A tryptophan sits between two valines on a strand of the bacterial protein Aec69, marking the site addressed here by a 66-residue minibinder. All structures and binding outcomes below are computed, not measured.

Target sequence: MPSVSRLVKGLPVIAGLMLCHLSSAYADEQRYISIRNTDTVWVPGNVCVYQFRLDNGGSGEGFGPLTLSLRLKDKSGNTLAMGNMEVAPFGDSDAPRSQEAFLEHECVENVSAVEIMKATEERNGHQVRLPLSVFDPQYYQPLSVSVAGKKAS

Starting binder: MRRYRRLVRRIIAEFRRLLPDRRGPIRPYREDEDGIAYFEAEGIILVFRRDGDFLRRLRKEDLEAQ

In silico complex, binder last:
């Protein structure tokens, strides 16, 4: 649909579609990440590997390398462990729309949820805080994902 | 990618092929002393080399009947 916006100049009735395209090009780089846990593997040496998939939702805005600070929780919401997950770049025009990432941590019992506490993005060699509002946690398996300061309601 | 990531990807892929509705984690079944790793989910055991080669499928009940 990219060529639709180029035709809009001659068609005022289609201004609604042009306005939708203009709205998607807003100035404050509104970016989006859906994130879900996709699997968990306990490997020898008491290491648990949690696989995640991050997807920019087709927003057209990519991400440089991310570091997510994650809290592992039980069903009651108690903190069991904390760790950092590195995410390779994704969502650029030359990169896949989505990216897998792995959190590796010493295994602890009763992990049922992961909470995103903080995120940073490397931009121009500097770590810049990424607002947690960009994350849209999705449930898949077996761990729920949540964002710090955002509750179910 | 490091060799553990390759092994983990292979483990996940094989269990998804055999158990597409699986919801629980994949767990080690036996200690790996000879470069052979055994993983279990839902009564199915898959056996891998540490480098990621899938070797065979076993049922947990068959191994524990011995």
């Amino acid at each position: 649909m990219p060529s639709v916006s180029r035709l809009v100049k001659g068609l005022p009735v289609i201004a609604g579609l042009m306005l939708c395209h203009l709205s998607s090009a807003y100035a404050d780089e509104q970016r989006y990440i859906s994130i879900r846990n996709t699997d968990t593997v306990w490997v020898p040496g008491n290491v648990c590997v949690y696989q995640f998939r991050l997807d920019n939702g087709g927003s057209g805005e990519g991400f440089g390398p991310l570091t997510l600070s994650l809290r592992l929780k039980d069903k009651s919401g108690n903190t069991l462990a904390m760790g950092n997950m590195e995410v390779a770049p994704f969502g650029d025009s030359d990169a896949p729309r989505s990216q897998e990432a792995f959190l590796e941590h010493e295994c602890v019992e009763n992990v049922s949820a992961v909470e995103i506490m903080k995120a940073t993005e490397e931009r121009n060699g500097h770590q810049v805080r990424l607002p947690l509002s960009v994350f849209d946690p999705q449930y898949y398996q077996p761990l729920s994902v949540s964002v710090a300061g955002k509750k179910a309601s | 990618m490091r060799r553990y990531r390759r092994l983990v990807r292979r483990i996940i892929a094989e269990f998804r092929r055999l158990l597409p509705d699986r919801r629980g984690p994949i767990r080690p079944y036996r200690e790996d002393e000879d470069g052979i790793a055994y993983f279990e989910a839902e009564g199915i055991i898959l056996v891998f080399r540490r480098d990621g080669d899938f070797l065979r499928r076993l049922r947990k009940e068959d191994l524990e009947a011995q």

Each design edits the parent, meaning the best binder so far, and is compared with it.

## Design 1

Problem: Binder Val8, in the first helix, rests against target Val41 and Val49, while loop residue Gly24 has no stable contact. Would V8M with G24L be worth keeping?

Solution: No, predicted binding declines sharply. The binder cannot be placed reliably, so contacts offer no explanation. Methionine may crowd the valines, or the loop may need glycine's flexibility.

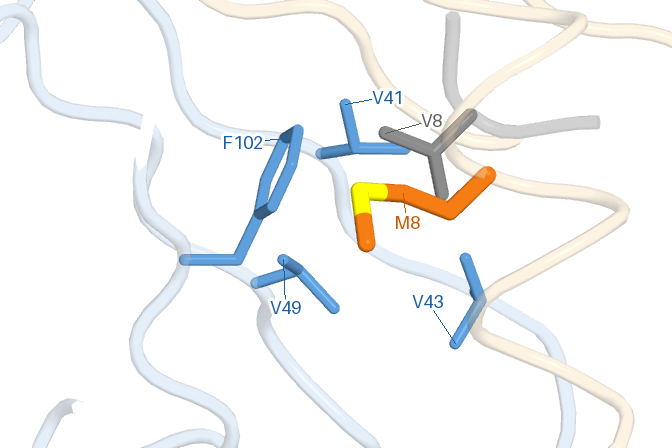
V8M is shown with the old side chain in gray, the new in orange, and target Val41, Val43, Val49 and Phe102 in blue. In every panel, a dashed line is a polar contact in that particular model; some don't hold up in repeat predictions, and the text doesn't count them.

## Design 2

Problem: Binder Arg5, in the helix, touches target Phe102, and binder Phe39, on the second strand, covers target Val41, Val43 and Pro44. What is expected of R5M with F39V?

Solution: Predicted binding improves, and this becomes the parent. Met5 keeps the Phe102 contact, Val39 only grazes target Trp42, and binder Ala37 now meets target Pro44. These contacts do not clearly explain the gain, and neither edit can claim it alone.

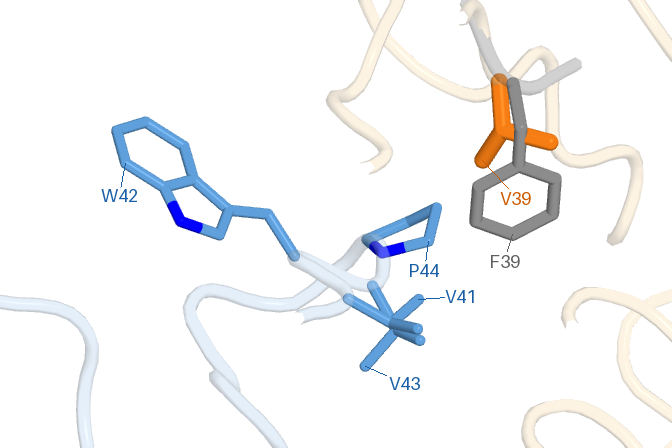
F39V is shown with target Val41, Trp42, Val43 and Pro44.

## Design 3

Problem: Binder Arg23, in a loop, brushes target Tyr140, Gln141 and Pro142. How does R23E affect recognition of the target?

Solution: Recognition is predicted to suffer, so the parent stays. Glu23 still skims Gln141 and Pro142, and binder Arg16 loses its hydrogen bond to the backbone of target Thr38. Reversing the charge may unsettle this loop.

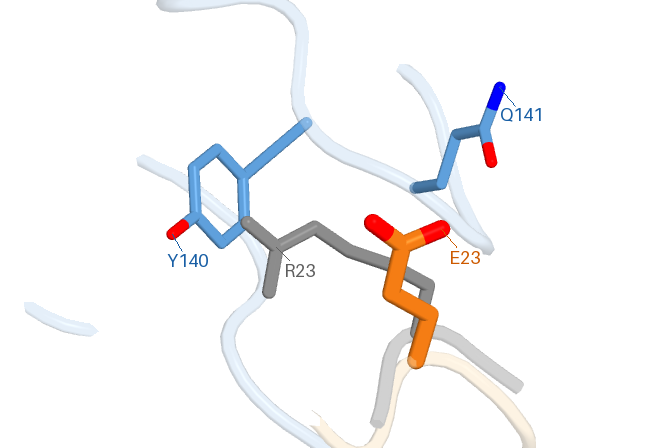
R23E is shown with target Tyr140 and Gln141.

## Design 4

Problem: Binder Ala37, on the second strand, lies against target Pro44. Is A37L affinity-enhancing, affinity-reducing or affinity-neutral?

Solution: It is affinity-reducing in the prediction and is dropped. Leucine touches the same proline and finds no new partner. Its bulk may fit poorly among this particular parent's side chains.

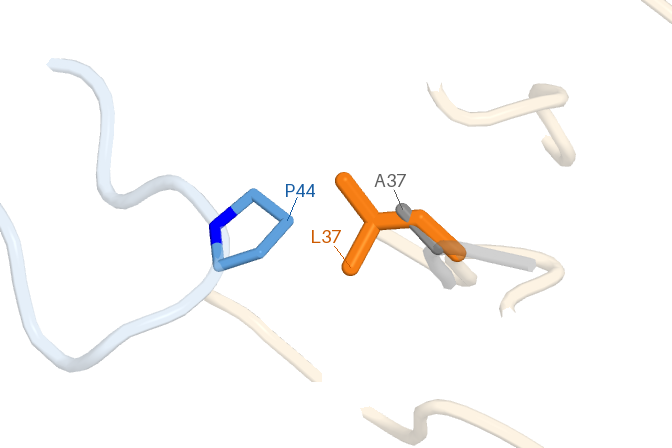
A37L is shown with target Pro44.

## Design 5

Problem: In the binder's loops, Arg23 lightly contacts target Tyr140, Gln141 and Pro142, and Arg50 just reaches target Pro44. Would R23T with R50Y be worth adopting?

Solution: No, computed binding declines. Tyr50 sits more firmly on Pro44, while Thr23 keeps faint contact with Gln141 and Pro142. Both substitutions so far at position 23 remove a positive charge, a possible shared cause, though Tyr50 could also contribute.

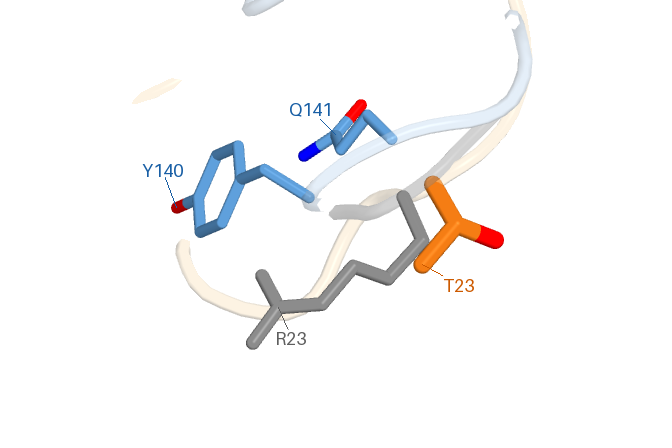
R23T is shown with target Tyr140 and Gln141.

## Design 6

Problem: Binder Arg9, in the helix, leans on target Phe102. Binder Ile26, on the first strand, touches target Val41 and forms backbone hydrogen bonds with Thr40 and Trp42. What is expected of R9M with I26Y?

Solution: Binding is predicted to be impaired, and the parent stays. Met9 retains Phe102, and Tyr26 keeps the strand contacts while adding a hydrogen bond to target Asp39. Binder Val8 and Arg23 gain packing, but binder Arg22 loses its salt bridge to Asp39, and Arg16 its bond to target Thr38. Tyrosine may disturb this polar cluster, although its effect is not isolated.

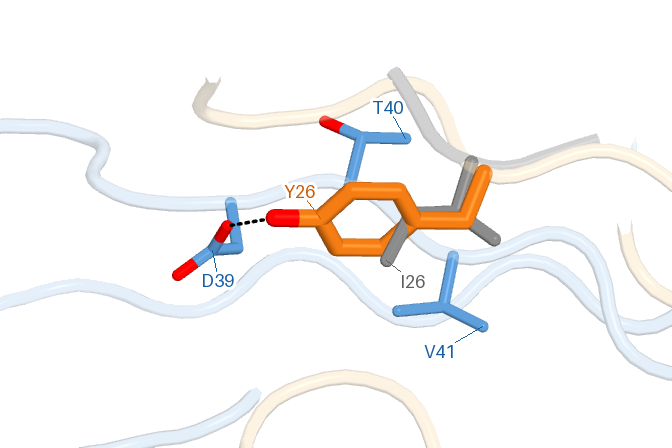
I26Y is shown with target Asp39, Thr40 and Val41.

## Design 7

Problem: Binder Met1, at the chain's tip, contacts target Glu104, and first-strand Arg27 lies against target Trp42. What do M1F and R27T do to recognition?

Solution: Modelled recognition looks essentially the same, and neither edit is kept. Both contacts become marginal, suggesting that neither bears much load.

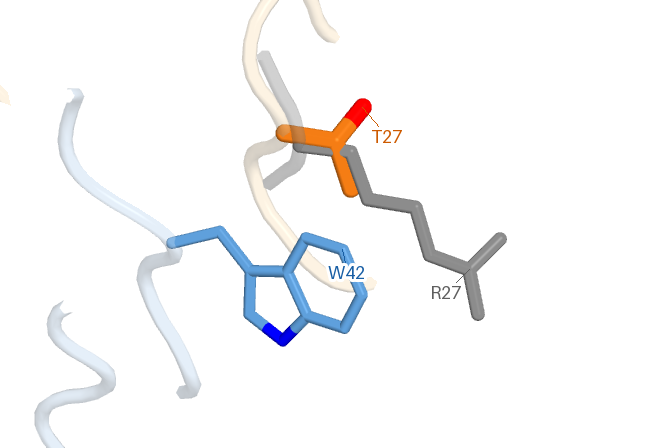
R27T is shown with target Trp42.

## Design 8

Problem: Binder Pro28, on the first strand, rests on target Trp42, which binder Val39 only grazes. How should P28L with V39F be categorised for affinity?

Solution: The pair is predicted to enhance affinity and enters the parent. Leu28 forms a backbone hydrogen bond with target Trp42 and nestles against it and Pro44. The restored Phe39 meets target Val43 and Pro44, and binder Glu31 replaces Ala37 against that proline. Leucine has the backbone NH that proline lacks, so longer strand pairing is a plausible contributor, though the edits are not separated.

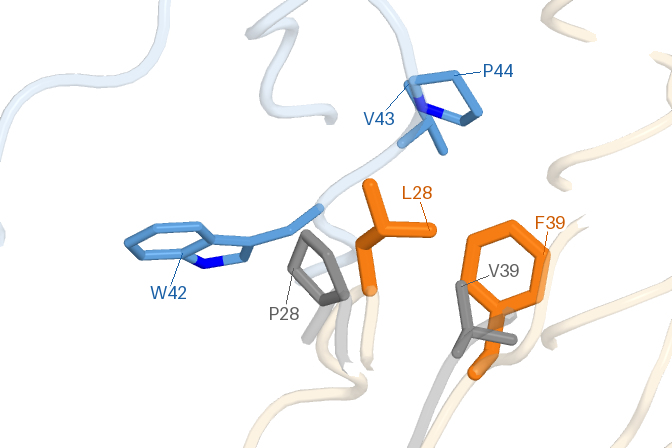
P28L and V39F are shown with target Trp42, Val43 and Pro44.

## Design 9

Problem: Binder Arg23 now lies against target Gln141. Would R23K be worth keeping?

Solution: Not especially; predicted binding barely changes, so arginine stays. Lys23 only brushes target Gln141 and Pro142. Together with the glutamate and threonine designs, this suggests that positive charge matters more here than close packing.

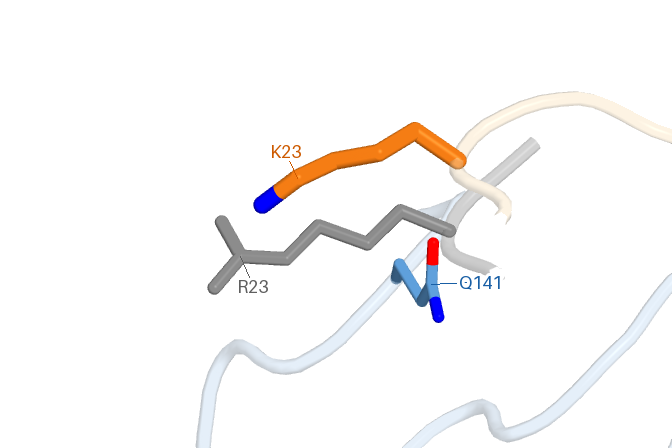
R23K is shown with target Gln141.

## Design 10

Problem: On the binder helix, Arg9 touches target Phe102 and Ile11 touches target Val41. What is the expected outcome of R9L with I11F?

Solution: Predicted binding is severely impaired, and both edits are dropped. No dependable arrangement of the complex emerges. A phenyl ring may be too large beside Val41, or losing arginine may be costly near the target's acidic Glu100, its salt-bridge partner in the starting design.

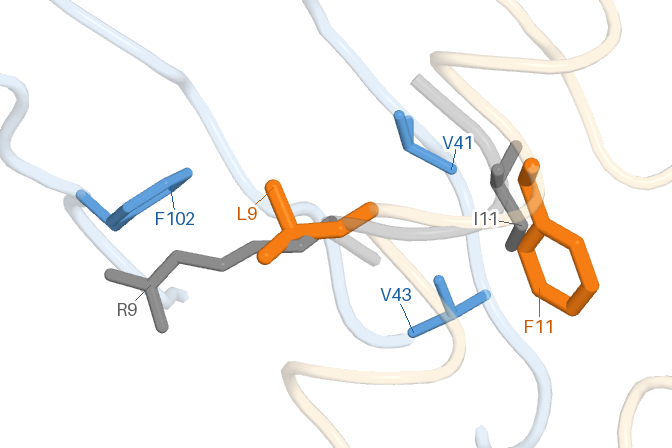
R9L and I11F are shown with target Val41, Val43 and Phe102.

## Design 11

Problem: Binder Met5 contacts target Phe102 and Glu104, while binder Ala37 just reaches target Pro44. How do M5R and A37L affect recognition?

Solution: Predicted recognition improves, and both edits carry forward. Arg5 lies on Phe102 and Leu37 on Pro44. Binder Tyr4, Val8 and Arg9 gain contacts with target Pro44, Val41 and Glu100 respectively, while binder Met1 loses its packing against Glu104, and Glu31 and Phe39 leave Pro44. A37L alone fares worse in design 4, so either its new neighbours suit it better or Arg5, near the target's glutamates, outweighs its cost.

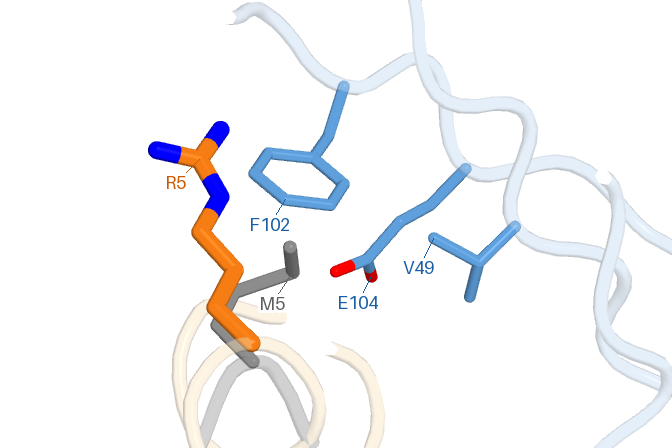
M5R is shown with target Val49, Phe102 and Glu104.

## Design 12

Problem: Binder Tyr4, in the helix, touches target Val43, Pro44 and Val47 and hydrogen-bonds to the Pro44 backbone. Does Y4W enhance affinity, reduce it or leave it alone?

Solution: It enhances computed affinity and joins the parent. Trp4 gives up the hydrogen bond and Val47 but spans target Val43, Pro44, Val49 and Glu104. The broader ring probably covers this largely nonpolar patch well enough to repay the loss.

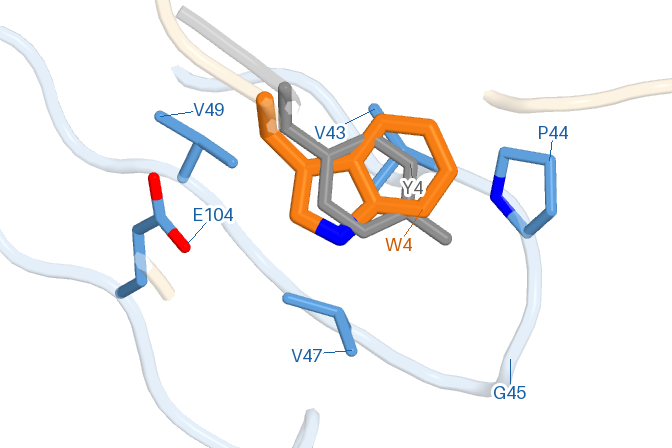
Y4W is shown with target Val43, Pro44, Gly45, Val47, Val49 and Glu104.

## Design 13

Problem: Binder Pro25, in a loop, touches target Thr40. Binder Leu28 pairs with the backbone of target Trp42 and contacts Val43 and Pro44. Would P25E with L28F be worth adopting?

Solution: Not especially; modelled binding hardly moves. Glu25 adds a hydrogen bond to Trp42, and Phe28 reproduces leucine's contacts. Binder Arg27 gains a salt bridge to target Glu109, and binder Phe39 replaces Leu37 on Pro44. The new polar bonds may only repay the cost of displacing water.

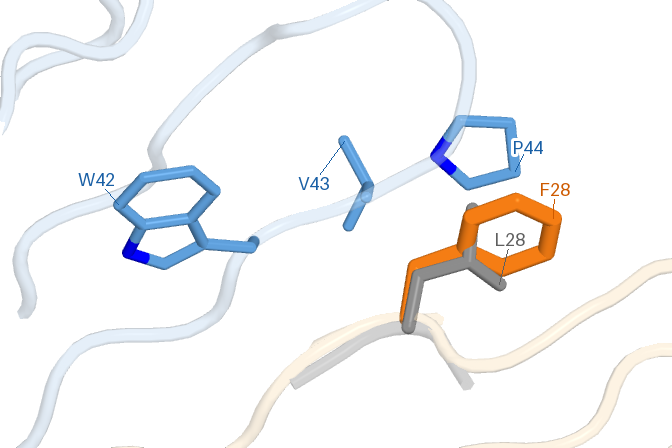
L28F is shown with target Trp42, Val43 and Pro44.

## Design 14

Problem: Binder Ile26 pairs with target Thr40 and Trp42 and rests against Val41. What is expected of I26L?

Solution: Binding is predicted to weaken, so isoleucine stays. Leu26 keeps the same partners, but binder Leu28 loses target Val43. Isoleucine branches close to the backbone, which favors strands and may hold this one in position. Both leucine and the earlier tyrosine lack that branch.

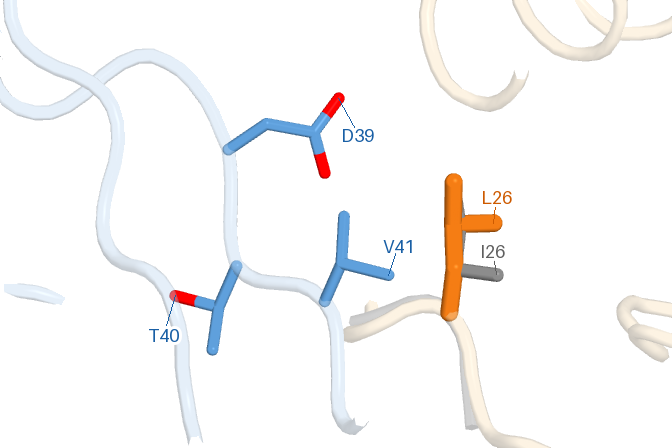
I26L is shown with target Asp39, Thr40 and Val41.

## Design 15

Problem: Binder Leu28 bonds to the backbone of target Trp42 and touches Val43 and Pro44. How does L28I affect recognition?

Solution: Predicted recognition is essentially unchanged, and the parent stays. Ile28 keeps those contacts and adds packing against Trp42, while binder Leu37 loses Pro44. The position seems to accept several nonpolar shapes.

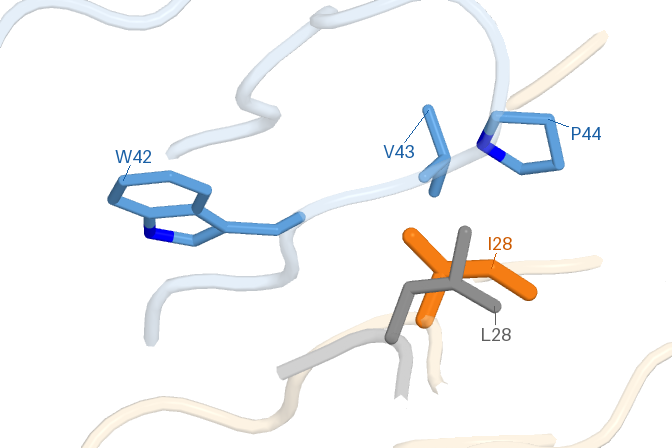
L28I is shown with target Trp42, Val43 and Pro44.

## Design 16

Problem: Binder Pro25 sits against target Thr40, and binder Arg50 against target Pro44. Which affinity category fits P25E with R50E?

Solution: The pair is affinity-neutral as computed and is not kept. Glu25 again hydrogen-bonds to target Trp42, and binder Arg27 again bridges to target Glu109, while Glu50 has no lasting contact. These changes may be individually small, or they may cancel.

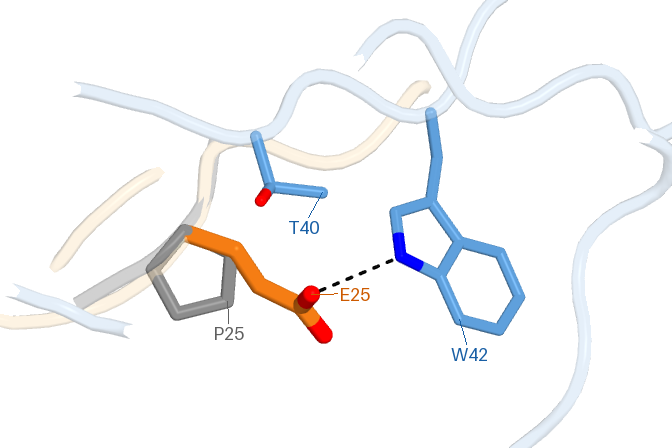
P25E is shown with target Thr40 and Trp42.

## Design 17

Problem: Binder Leu28 and Arg50 both touch target Pro44, and Leu28 also engages target Trp42 and Val43. Would L28M with R50K be worth keeping?

Solution: No, predicted binding declines. Met28 preserves leucine's contacts, and Lys50 no longer holds Pro44. Since design 16 tolerates that loss, methionine's flexibility is a possible cause, but the contacts do not settle it.

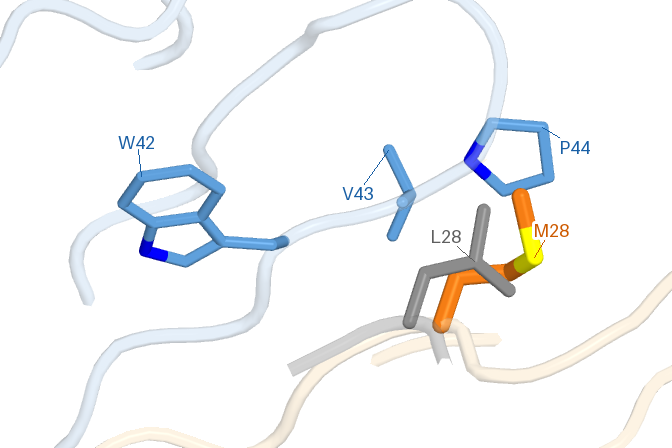
L28M is shown with target Trp42, Val43 and Pro44.

## Design 18

Problem: Binder Arg3, just before the helix, makes glancing contact with target Glu104. What is expected of R3E?

Solution: Predicted binding is comparable to that of the parent, which stays. Glu3 has no persistent target contact, so the position is probably too peripheral for its charge to matter much.

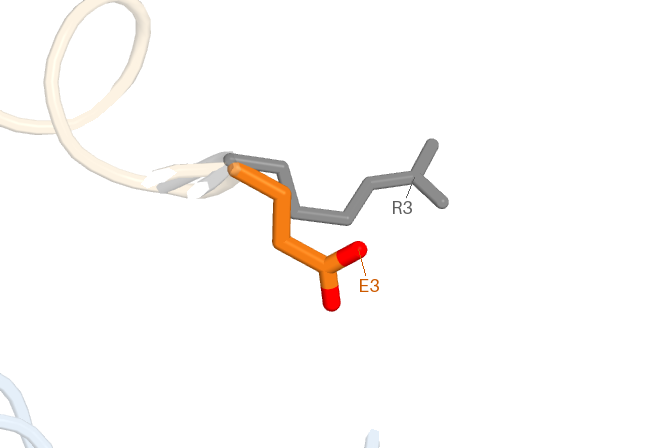
R3E is shown with no target residue near enough to draw.

## Design 19

Problem: Binder Met1 skims target Glu104. Binder Arg16, in the helix, forms a salt bridge with target Asp39 and hydrogen bonds with Gln51 and the Thr38 backbone. What do M1R and R16Y do to recognition?

Solution: Computed recognition looks much the same, and the parent stays. Arg1 remains marginal at Glu104, while Tyr16 makes no stable contact. The contacts do not explain why losing arginine's bonds costs so little; they may be worth less than they appear, or Arg1 may compensate.

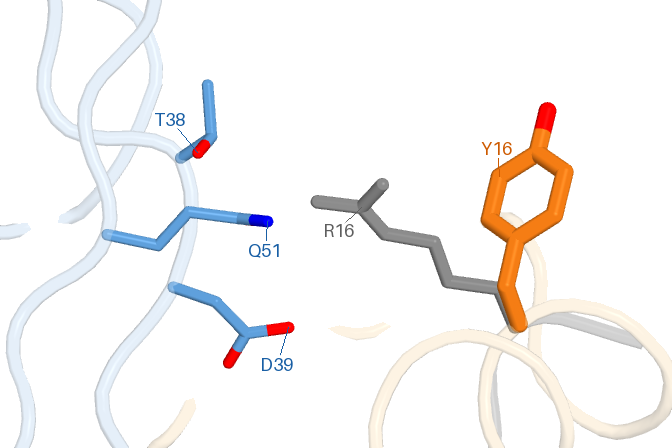
R16Y is shown with target Thr38, Asp39 and Gln51.

## What the predictions favor

The best binder is design 12, with a confidently modelled interface and far better predicted binding than the start. It carries Y4W, P28L and A37L, as positions 5 and 39 return to their original residues.

Final binder: MRRWRRLVRRIIAEFRRLLPDRRGPIRLYREDEDGILYFEAEGIILVFRRDGDFLRRLRKEDLEAQ

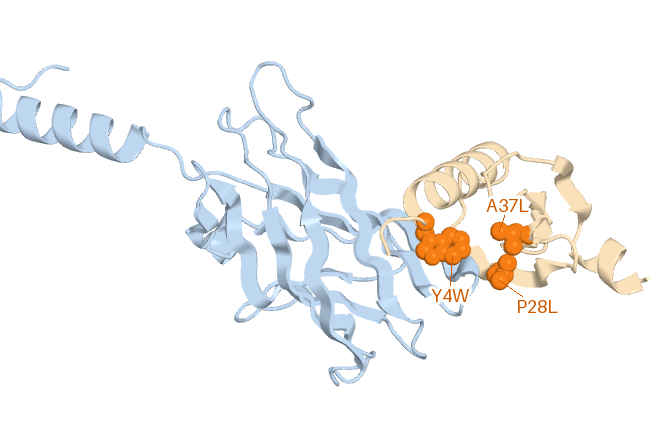
The final complex is shown with the target in pale blue, the binder in pale orange, and side chains that differ from the start as orange spheres.

The predictions favor a binder strand that pairs with the backbone of target Thr40 and Trp42. Binder position 26 does best with isoleucine. Position 28 appears to want a backbone NH and a bulky nonpolar side chain: leucine, isoleucine and phenylalanine all serve, while methionine is doubtful.

They also favor nonpolar cover over target Val41, Val43, Pro44 and Val49. Binder Trp4 is the one gain shown in isolation, and Val8, Ile11, Ile12, Leu37 and Phe39 complete the surface, although the value of Leu37 remains uncertain. Around it, the best design keeps binder Arg5 and Arg9 against target Phe102, with Arg9 bridging to Glu100, and a positive residue at binder position 23. Binder Arg16 and Arg22 meet target Asp39, though Arg16 may be replaceable.

Extra polar bonds from binder position 25 and charge changes near the start of the chain bring no evident benefit. The predictions argue against glutamate at position 23, against replacing Ile26, and most strongly against the paired edits that enlarge Val8 and Gly24, or enlarge Ile11 while removing Arg9.